The target is an LPP20-like lipoprotein domain from Myxococcia: MIRMFLKASALLSLGFLVACGGAAPAETTFPGAPGWYDNPIAGCGVGSAKHRGNRNLTKEAATSRARRDLAAQLKAKVQGMVKDYAAMGEAEGKEFSEELVTSVGRQIVDQTLVGTRVANSKLVGSEMYVNVCLDPATFADAFDKMNELDGKAREALKKRSQAEFADLDAQLAKIKGE

The starting design is a minibinder of 63 residues: GLTLREQIFAIASKYYPGDKDLYDYIRKYVDVSDEYAEKFLRKLLNDDGDDDDDFDFDFNFNQ

The site follows a target helix from Arg55 to Arg68, where Leu57 and Ala61 offer a nonpolar patch among polar and charged residues. It also includes the preceding stretch, Lys50 to Asn54, along with Val114, Thr116 and Arg117. The binder meets it with three helices, their connecting loops and a tail rich in aspartate and phenylalanine. All structures and effects on binding described here come from computation rather than experiment.

## Step 1: L44Q/N62D

L44Q/N62D scores below the starting design and is dropped. Leu44, in the binder's third helix, rests against target Leu57 and hydrogen-bonds through its backbone to Asn54, while Asn62 in the tail has no lasting partner. The variant cannot be placed reliably. A polar glutamine probably suits Leu57 less well, though neither mutation is tested alone.

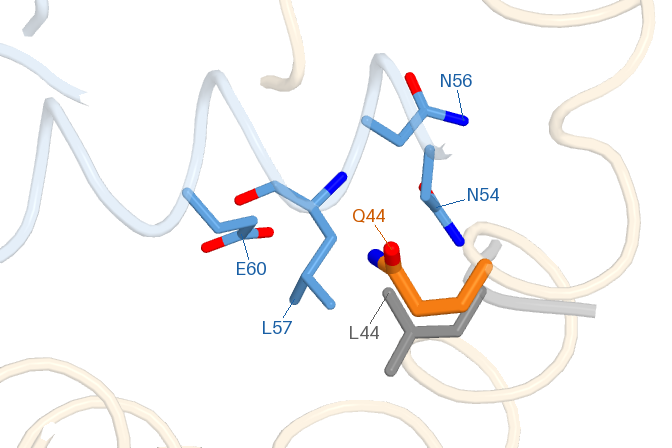
L44Q near target Asn54, Asn56, Leu57 and Glu60, with the old side chain gray, the new one orange and target residues blue. In every panel, a dashed line is a polar contact in that particular model; the text goes by what most predictions agree on, which may be fewer bonds.

## Step 2: D19E/Q63D

D19E/Q63D is predicted to be strongly deleterious. Binder Asp19, in the loop after the first helix, forms a salt bridge with target Arg65, whereas the terminal Gln63 makes no stable contact. Glutamate keeps the charge but adds a methylene, which may spoil the geometry. With no dependable model of the variant, the contacts cannot explain so large a loss.

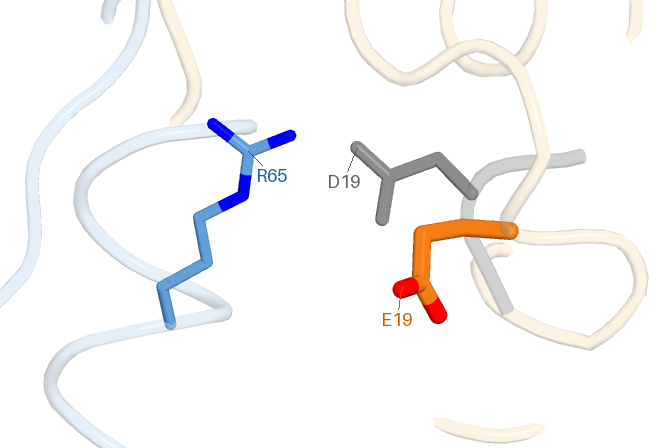
D19E overlaid on the earlier pose, beside target Arg65.

## Step 3: D47G/D58M

D47G/D58M outperforms the starting design in silico and becomes the best design so far. Asp47, just past the binder's third helix, has no regular partner, but Gly47 makes main-chain hydrogen bonds with the backbone of target Arg55 and Asn56. In the tail, Met58 gives up the salt bridge from Asp58 to target Arg117. Glycine's flexibility plausibly lets the backbones meet, although the pair must share the credit.

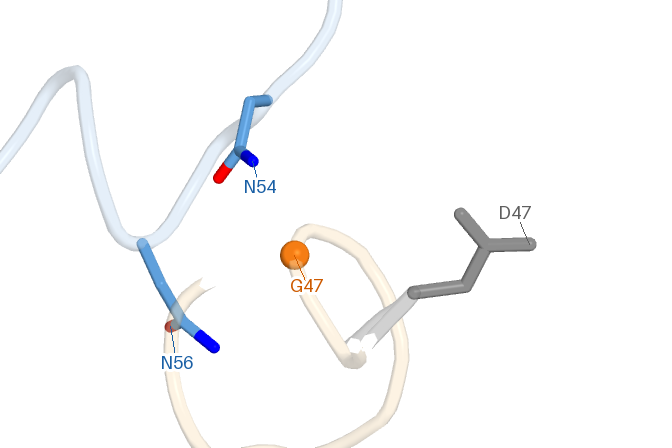
D47G beside target Asn54 and Asn56.

## Step 4: A12P/Y16A

A12P/Y16A scores far below the best design so far. The binder's loop residue Tyr16 hydrogen-bonds to target Thr58 and the backbone of Lys50, and lies against Arg52, Leu57 and Ala61. Binder Ala12 only grazes target Leu57. Removing the ring and hydroxyl, or straining the first helix with proline, could each explain why the variant finds no clear binding mode.

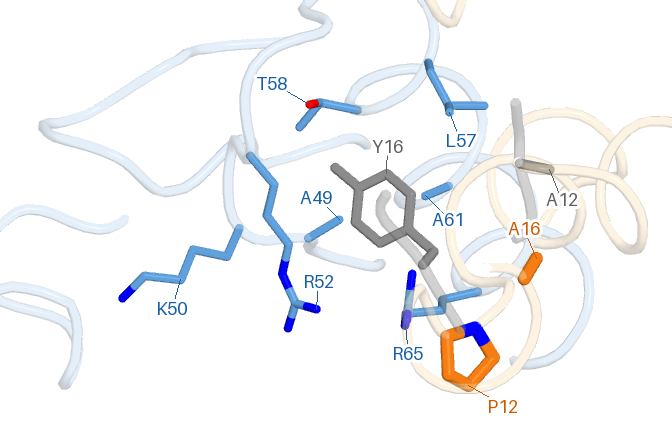
A12P/Y16A overlaid on the earlier pose, with target Lys50, Arg52, Leu57, Thr58 and Ala61.

## Step 5: K43Y

K43Y underperforms badly in silico. Lys43, in the binder's third helix, contacts target Asn56, hydrogen-bonds to it through the backbone and forms a salt bridge with Glu60. The variant's placement is uncertain, but a bulky, uncharged ring seems a poor substitute for a flexible cation beside a carboxylate.

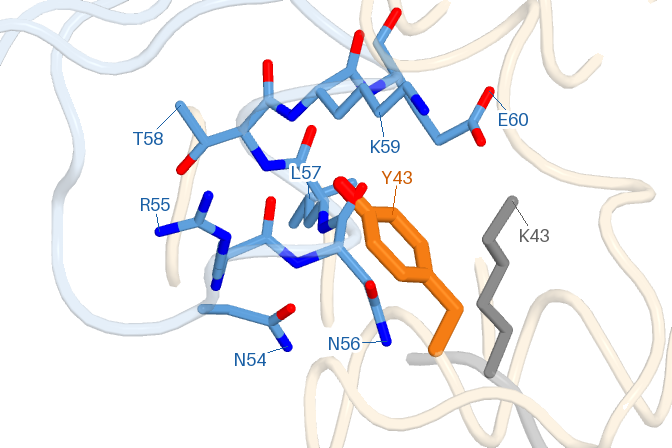
K43Y overlaid on the earlier pose, along target residues Asn54 to Glu60.

## Step 6: D21L

D21L is predicted to be strongly deleterious in this design and is not kept. Asp21, in the binder's second helix, lies against target Arg68 and pairs with its charge. Leucine cannot make that salt bridge, but the variant is modelled too uncertainly to show whether this is the cause.

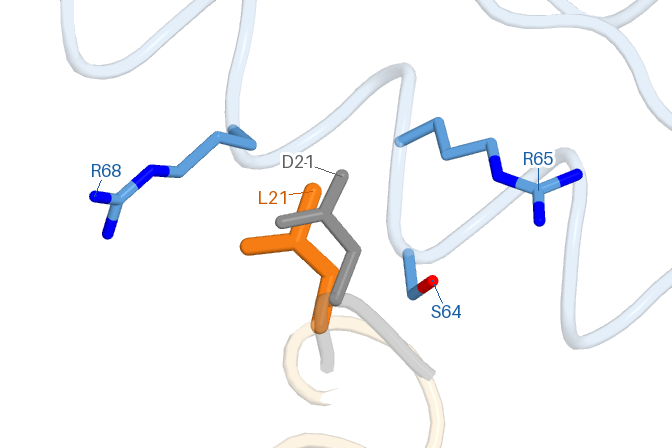
D21L near target Ser64, Arg65 and Arg68.

## Step 7: M58D/F59K

M58D/F59K scores above the best design so far, and both tail mutations are carried forward. Unlike Met58, the restored Asp58 touches the target, now at Leu113 and Val114. Binder Phe59 leans on target Arg67, whereas Lys59 has no settled partner. The tail may be rearranging, but these contacts do not clearly explain the gain.

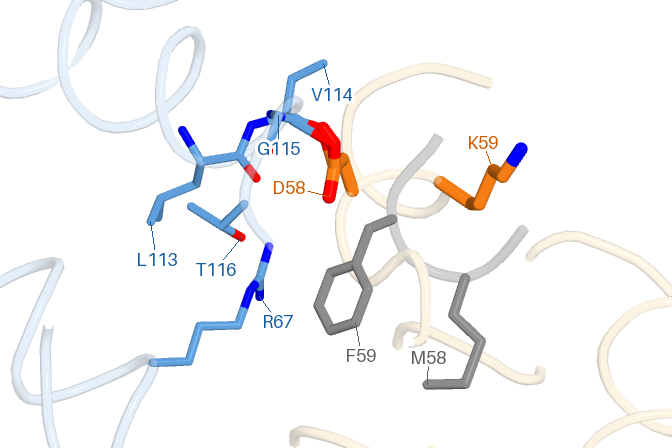
M58D/F59K with the old binder overlaid on the new pose, near target Arg67, Leu113 and Val114.

## Step 8: K43Y

K43Y, tried with the altered tail, again scores far below the best design so far. Binder Lys43 still engages target Asn56 and Glu60, and the tyrosine variant again lacks a trustworthy pose. The repeat supports the inference that lysine's charge or slender shape matters here.

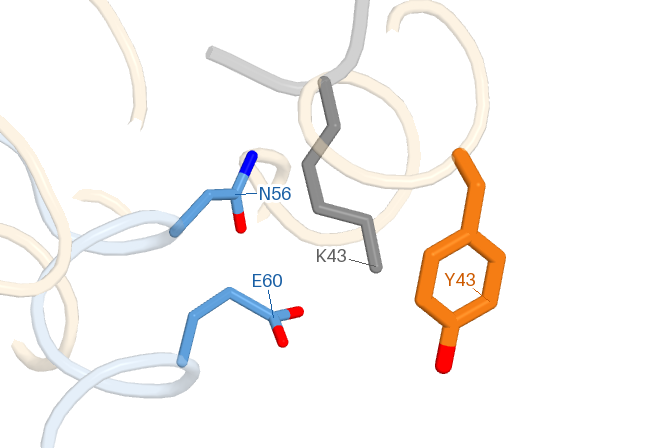
K43Y overlaid on the earlier pose, beside target Asn56 and Glu60.

## Step 9: D21S

D21S is predicted to be deleterious. Binder Ser21 hydrogen-bonds to the side chain and backbone of target Ser64, replacing the aspartate's contact and salt bridge with Arg68. The new bonds apparently do not repay that loss, perhaps because exposed polar groups already bond well to water.

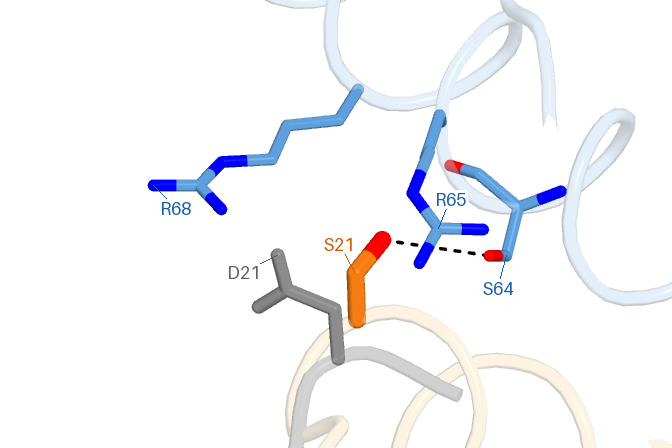
D21S near target Ser64, Arg65 and Arg68.

## Step 10: F40A/N46G

F40A/N46G underperforms by a wide margin in silico. Phe40, in the binder's third helix, sits against target Glu60, and the backbone of Asn46 in the following loop bonds to target Asn56. No reliable complex emerges for the variant. Alanine may leave a cavity and glycine may loosen the loop, but their effects cannot be separated.

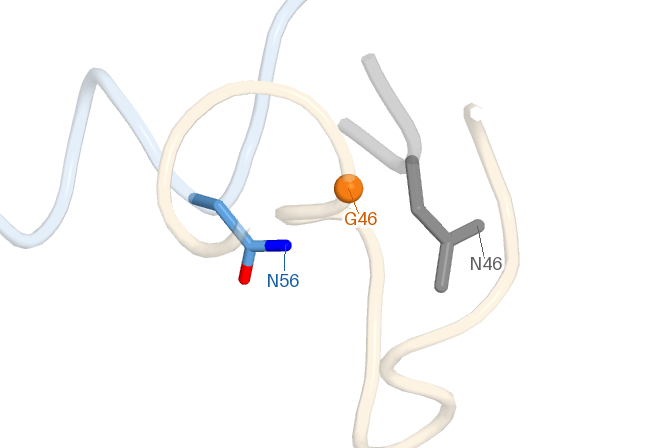
N46G overlaid on the earlier pose, beside target Asn56.

## Step 11: F57Y

F57Y is predicted to be about neutral and is not adopted. Phe57 in the binder's tail rests on target Arg67, while Tyr57 only brushes Glu60, Thr63 and Arg67. The added hydroxyl gains no hydrogen bond to the target, which fits the lack of improvement.

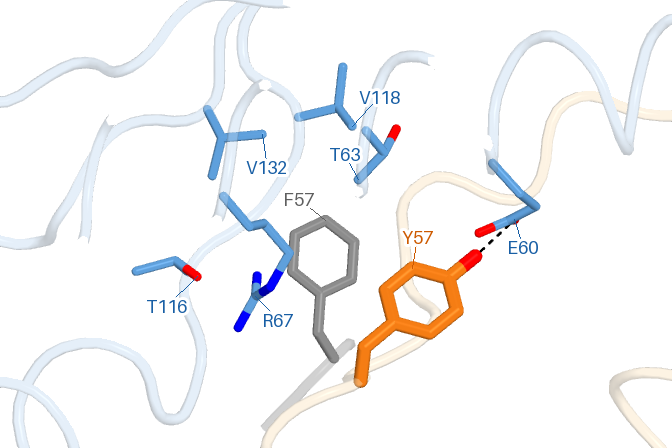
F57Y near target Glu60, Thr63 and Arg67.

## Step 12: Y16L/D19W

Y16L/D19W scores far below the best design so far. Both mutations fall in the same binder loop and leave the pose unresolved. Leucine cannot reproduce tyrosine's hydrogen bonds to target Lys50 and Thr58, and tryptophan cannot form the salt bridge with Arg65. Hydrophobic bulk seems no replacement for this loop's polar contacts, though either change could dominate.

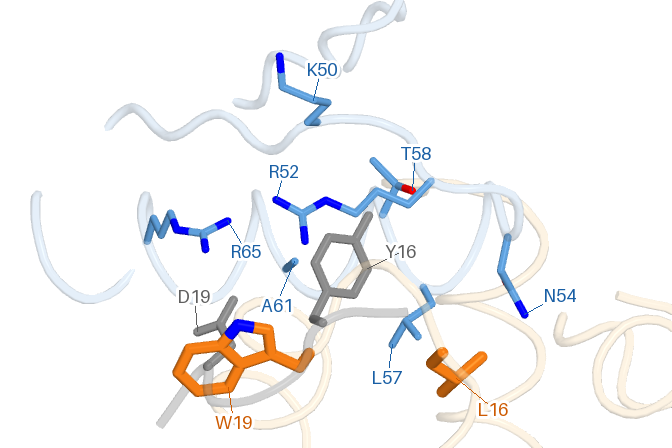
Y16L/D19W overlaid on the earlier pose, with target Lys50, Arg52, Leu57, Thr58 and Arg65.

## Step 13: L22A/N62E

For L22A/N62E, the predicted effect is strongly deleterious. Leu22, in the binder's second helix, covers target Leu57, Glu60 and Ala61, and binder Asn62 now touches target Val114. The variant has no well-defined placement. Uncovering the nonpolar patch is a likely cause, although the extra charge in the tail may contribute.

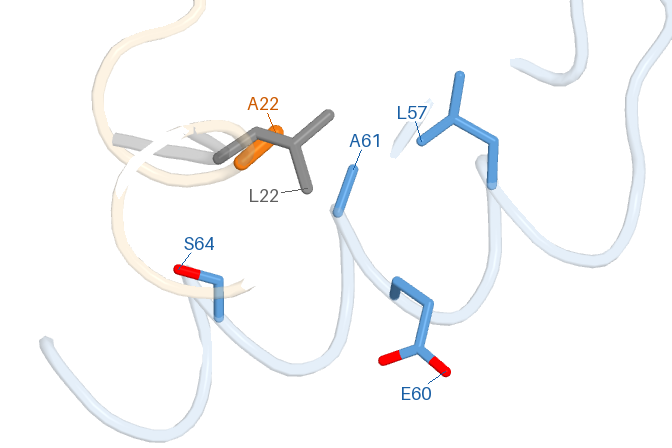
L22A facing target Leu57, Glu60, Ala61 and Ser64.

## Step 14: Y15S

Y15S underperforms severely in silico. Tyr15, in the binder's first helix, spreads across target Arg52, Gly53, Asn54 and Leu57, whereas serine scarcely reaches Arg52 and Leu57. Binder Leu22 also loses its contact with target Leu57. This single mutation suggests that the ring both covers the target loop and helps seat neighbouring side chains.

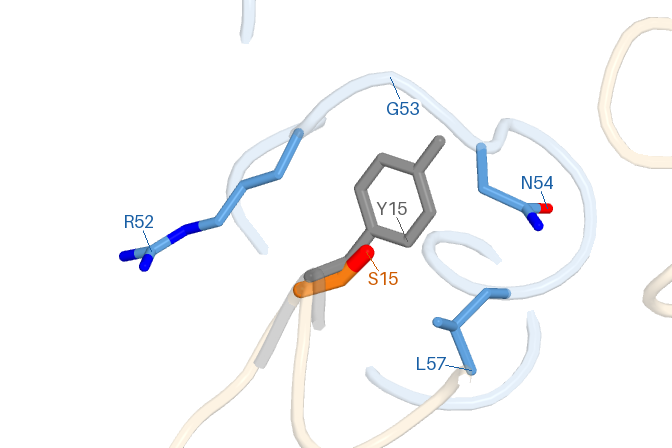
Y15S beside target Arg52, Gly53, Asn54 and Leu57.

## Step 15: A12I/Y25F

A12I/Y25F is predicted to be highly deleterious. Binder Ile12, like alanine, only skims target Leu57. Tyr25, in the binder's second helix, hydrogen-bonds to target Glu60 and lies along Thr63 and Ser64, but Phe25 sits against Ser64, Arg67 and Arg68. Binder Tyr16 and Leu22 also lose their packing against target Thr58 and Leu57, respectively. The hydroxyl may hold the interface in register, though the bulkier Ile12 could also shift it.

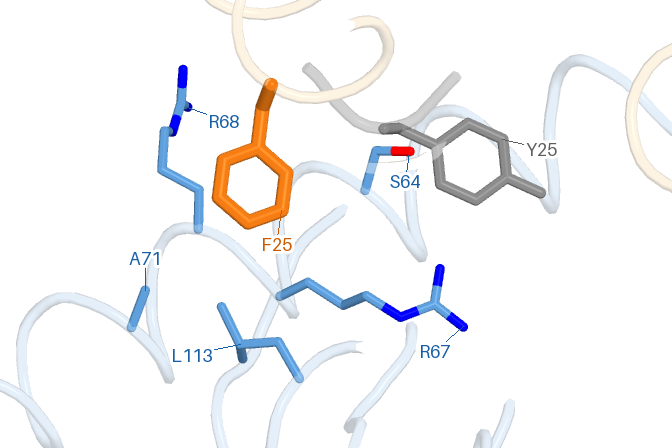
Y25F with the old binder overlaid on the new pose, near target Ser64, Arg67 and Arg68.

## Step 16: I11V

I11V scores far below the best design so far. Ile11, in the binder's first helix, has only glancing contact with target Asn54 and Leu57, yet trimming it by one carbon leaves the pose in doubt. The contacts do not explain this, and the binder's internal packing may be involved.

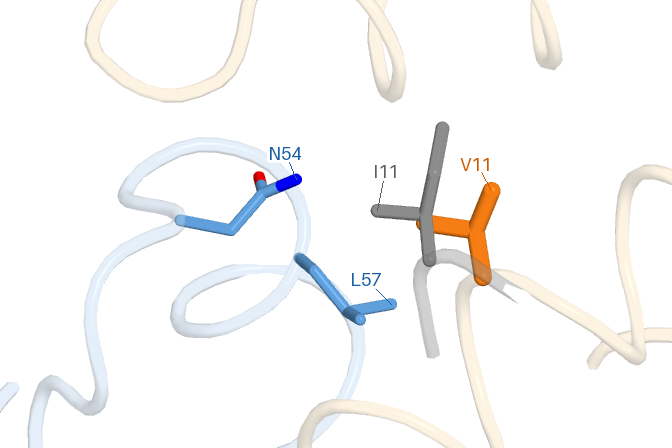
I11V near target Asn54 and Leu57.

## Step 17: Y25N/G49T

Y25N/G49T greatly underperforms in silico and yields no convincing complex. Asparagine is probably too short to replace binder Tyr25 against target Glu60, Thr63 and Ser64. Binder Gly49 lightly touches target Asn56, and threonine there may restrict the loop, so the loss cannot be assigned to one position.

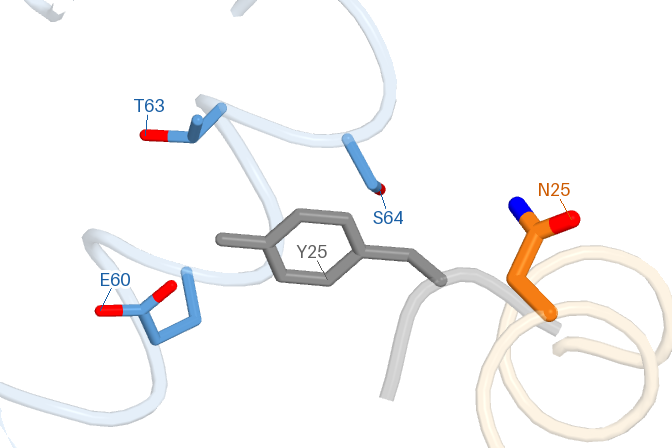
Y25N overlaid on the earlier pose, with target Glu60, Thr63 and Ser64.

## Step 18: D21L

D21L is this time predicted to be beneficial and is kept. Binder Leu21 trades the salt bridge with target Arg68 for packing against Ser64, Arg65 and Arg68, while binder Phe57 leaves target Arg67. The aliphatic stems of arginines can accommodate a leucine. Yet the same mutation scores far below its parent in step 6, and only M58D/F59K separates the two backgrounds. The benefit may depend on the tail, or the reversal may partly reflect uncertainty in the prediction.

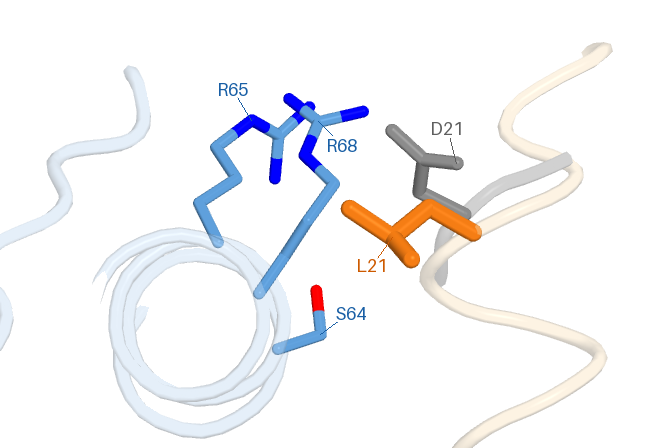
D21L beside target Ser64, Arg65 and Arg68.

## The best design and what the target favors

The best design overall carries D21L/D47G/F59K and scores far above the start, with a confidently predicted interface: GLTLREQIFAIASKYYPGDKLLYDYIRKYVDVSDEYAEKFLRKLLNGDGDDDDDFDFDKNFNQ

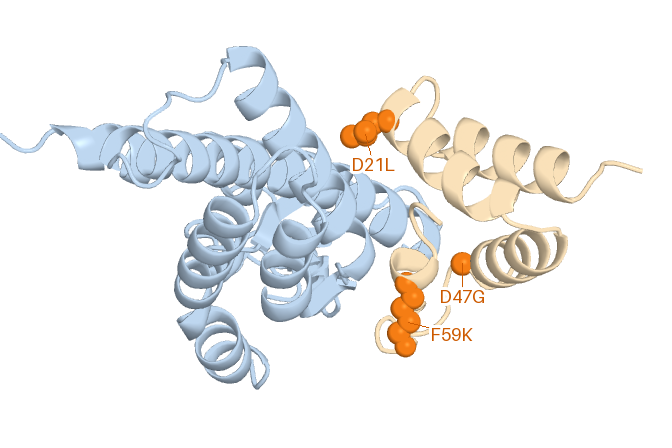
The whole final complex, with the target pale blue, the binder pale orange and side chains that differ from the start as orange spheres.

The predictions favor a binder that surrounds target Leu57 and Ala61 with large aromatic and aliphatic side chains, here Tyr15, Tyr16, Leu22 and Leu44, with Phe40 nearby against target Glu60. Polar contacts frame this patch: binder Tyr16 bonds to target Lys50 and Thr58, binder Tyr25 to target Glu60, and binder Asp19 to target Arg65. The backbone of binder Lys43, Leu44, Asn46 and Gly47 engages target Asn54 to Asn56, an arrangement that glycine at 47 appears to suit. With the final tail, leucine is favored over aspartate or serine at binder position 21.

The predictions disfavor serine at binder position 15, valine at 11 and tyrosine at 43, each tested alone. Less directly, paired mutations argue for keeping the binder's tyrosines at 16 and 25, its short acidic side chain at 19 and its hydrophobic bulk at 22, 40 and 44.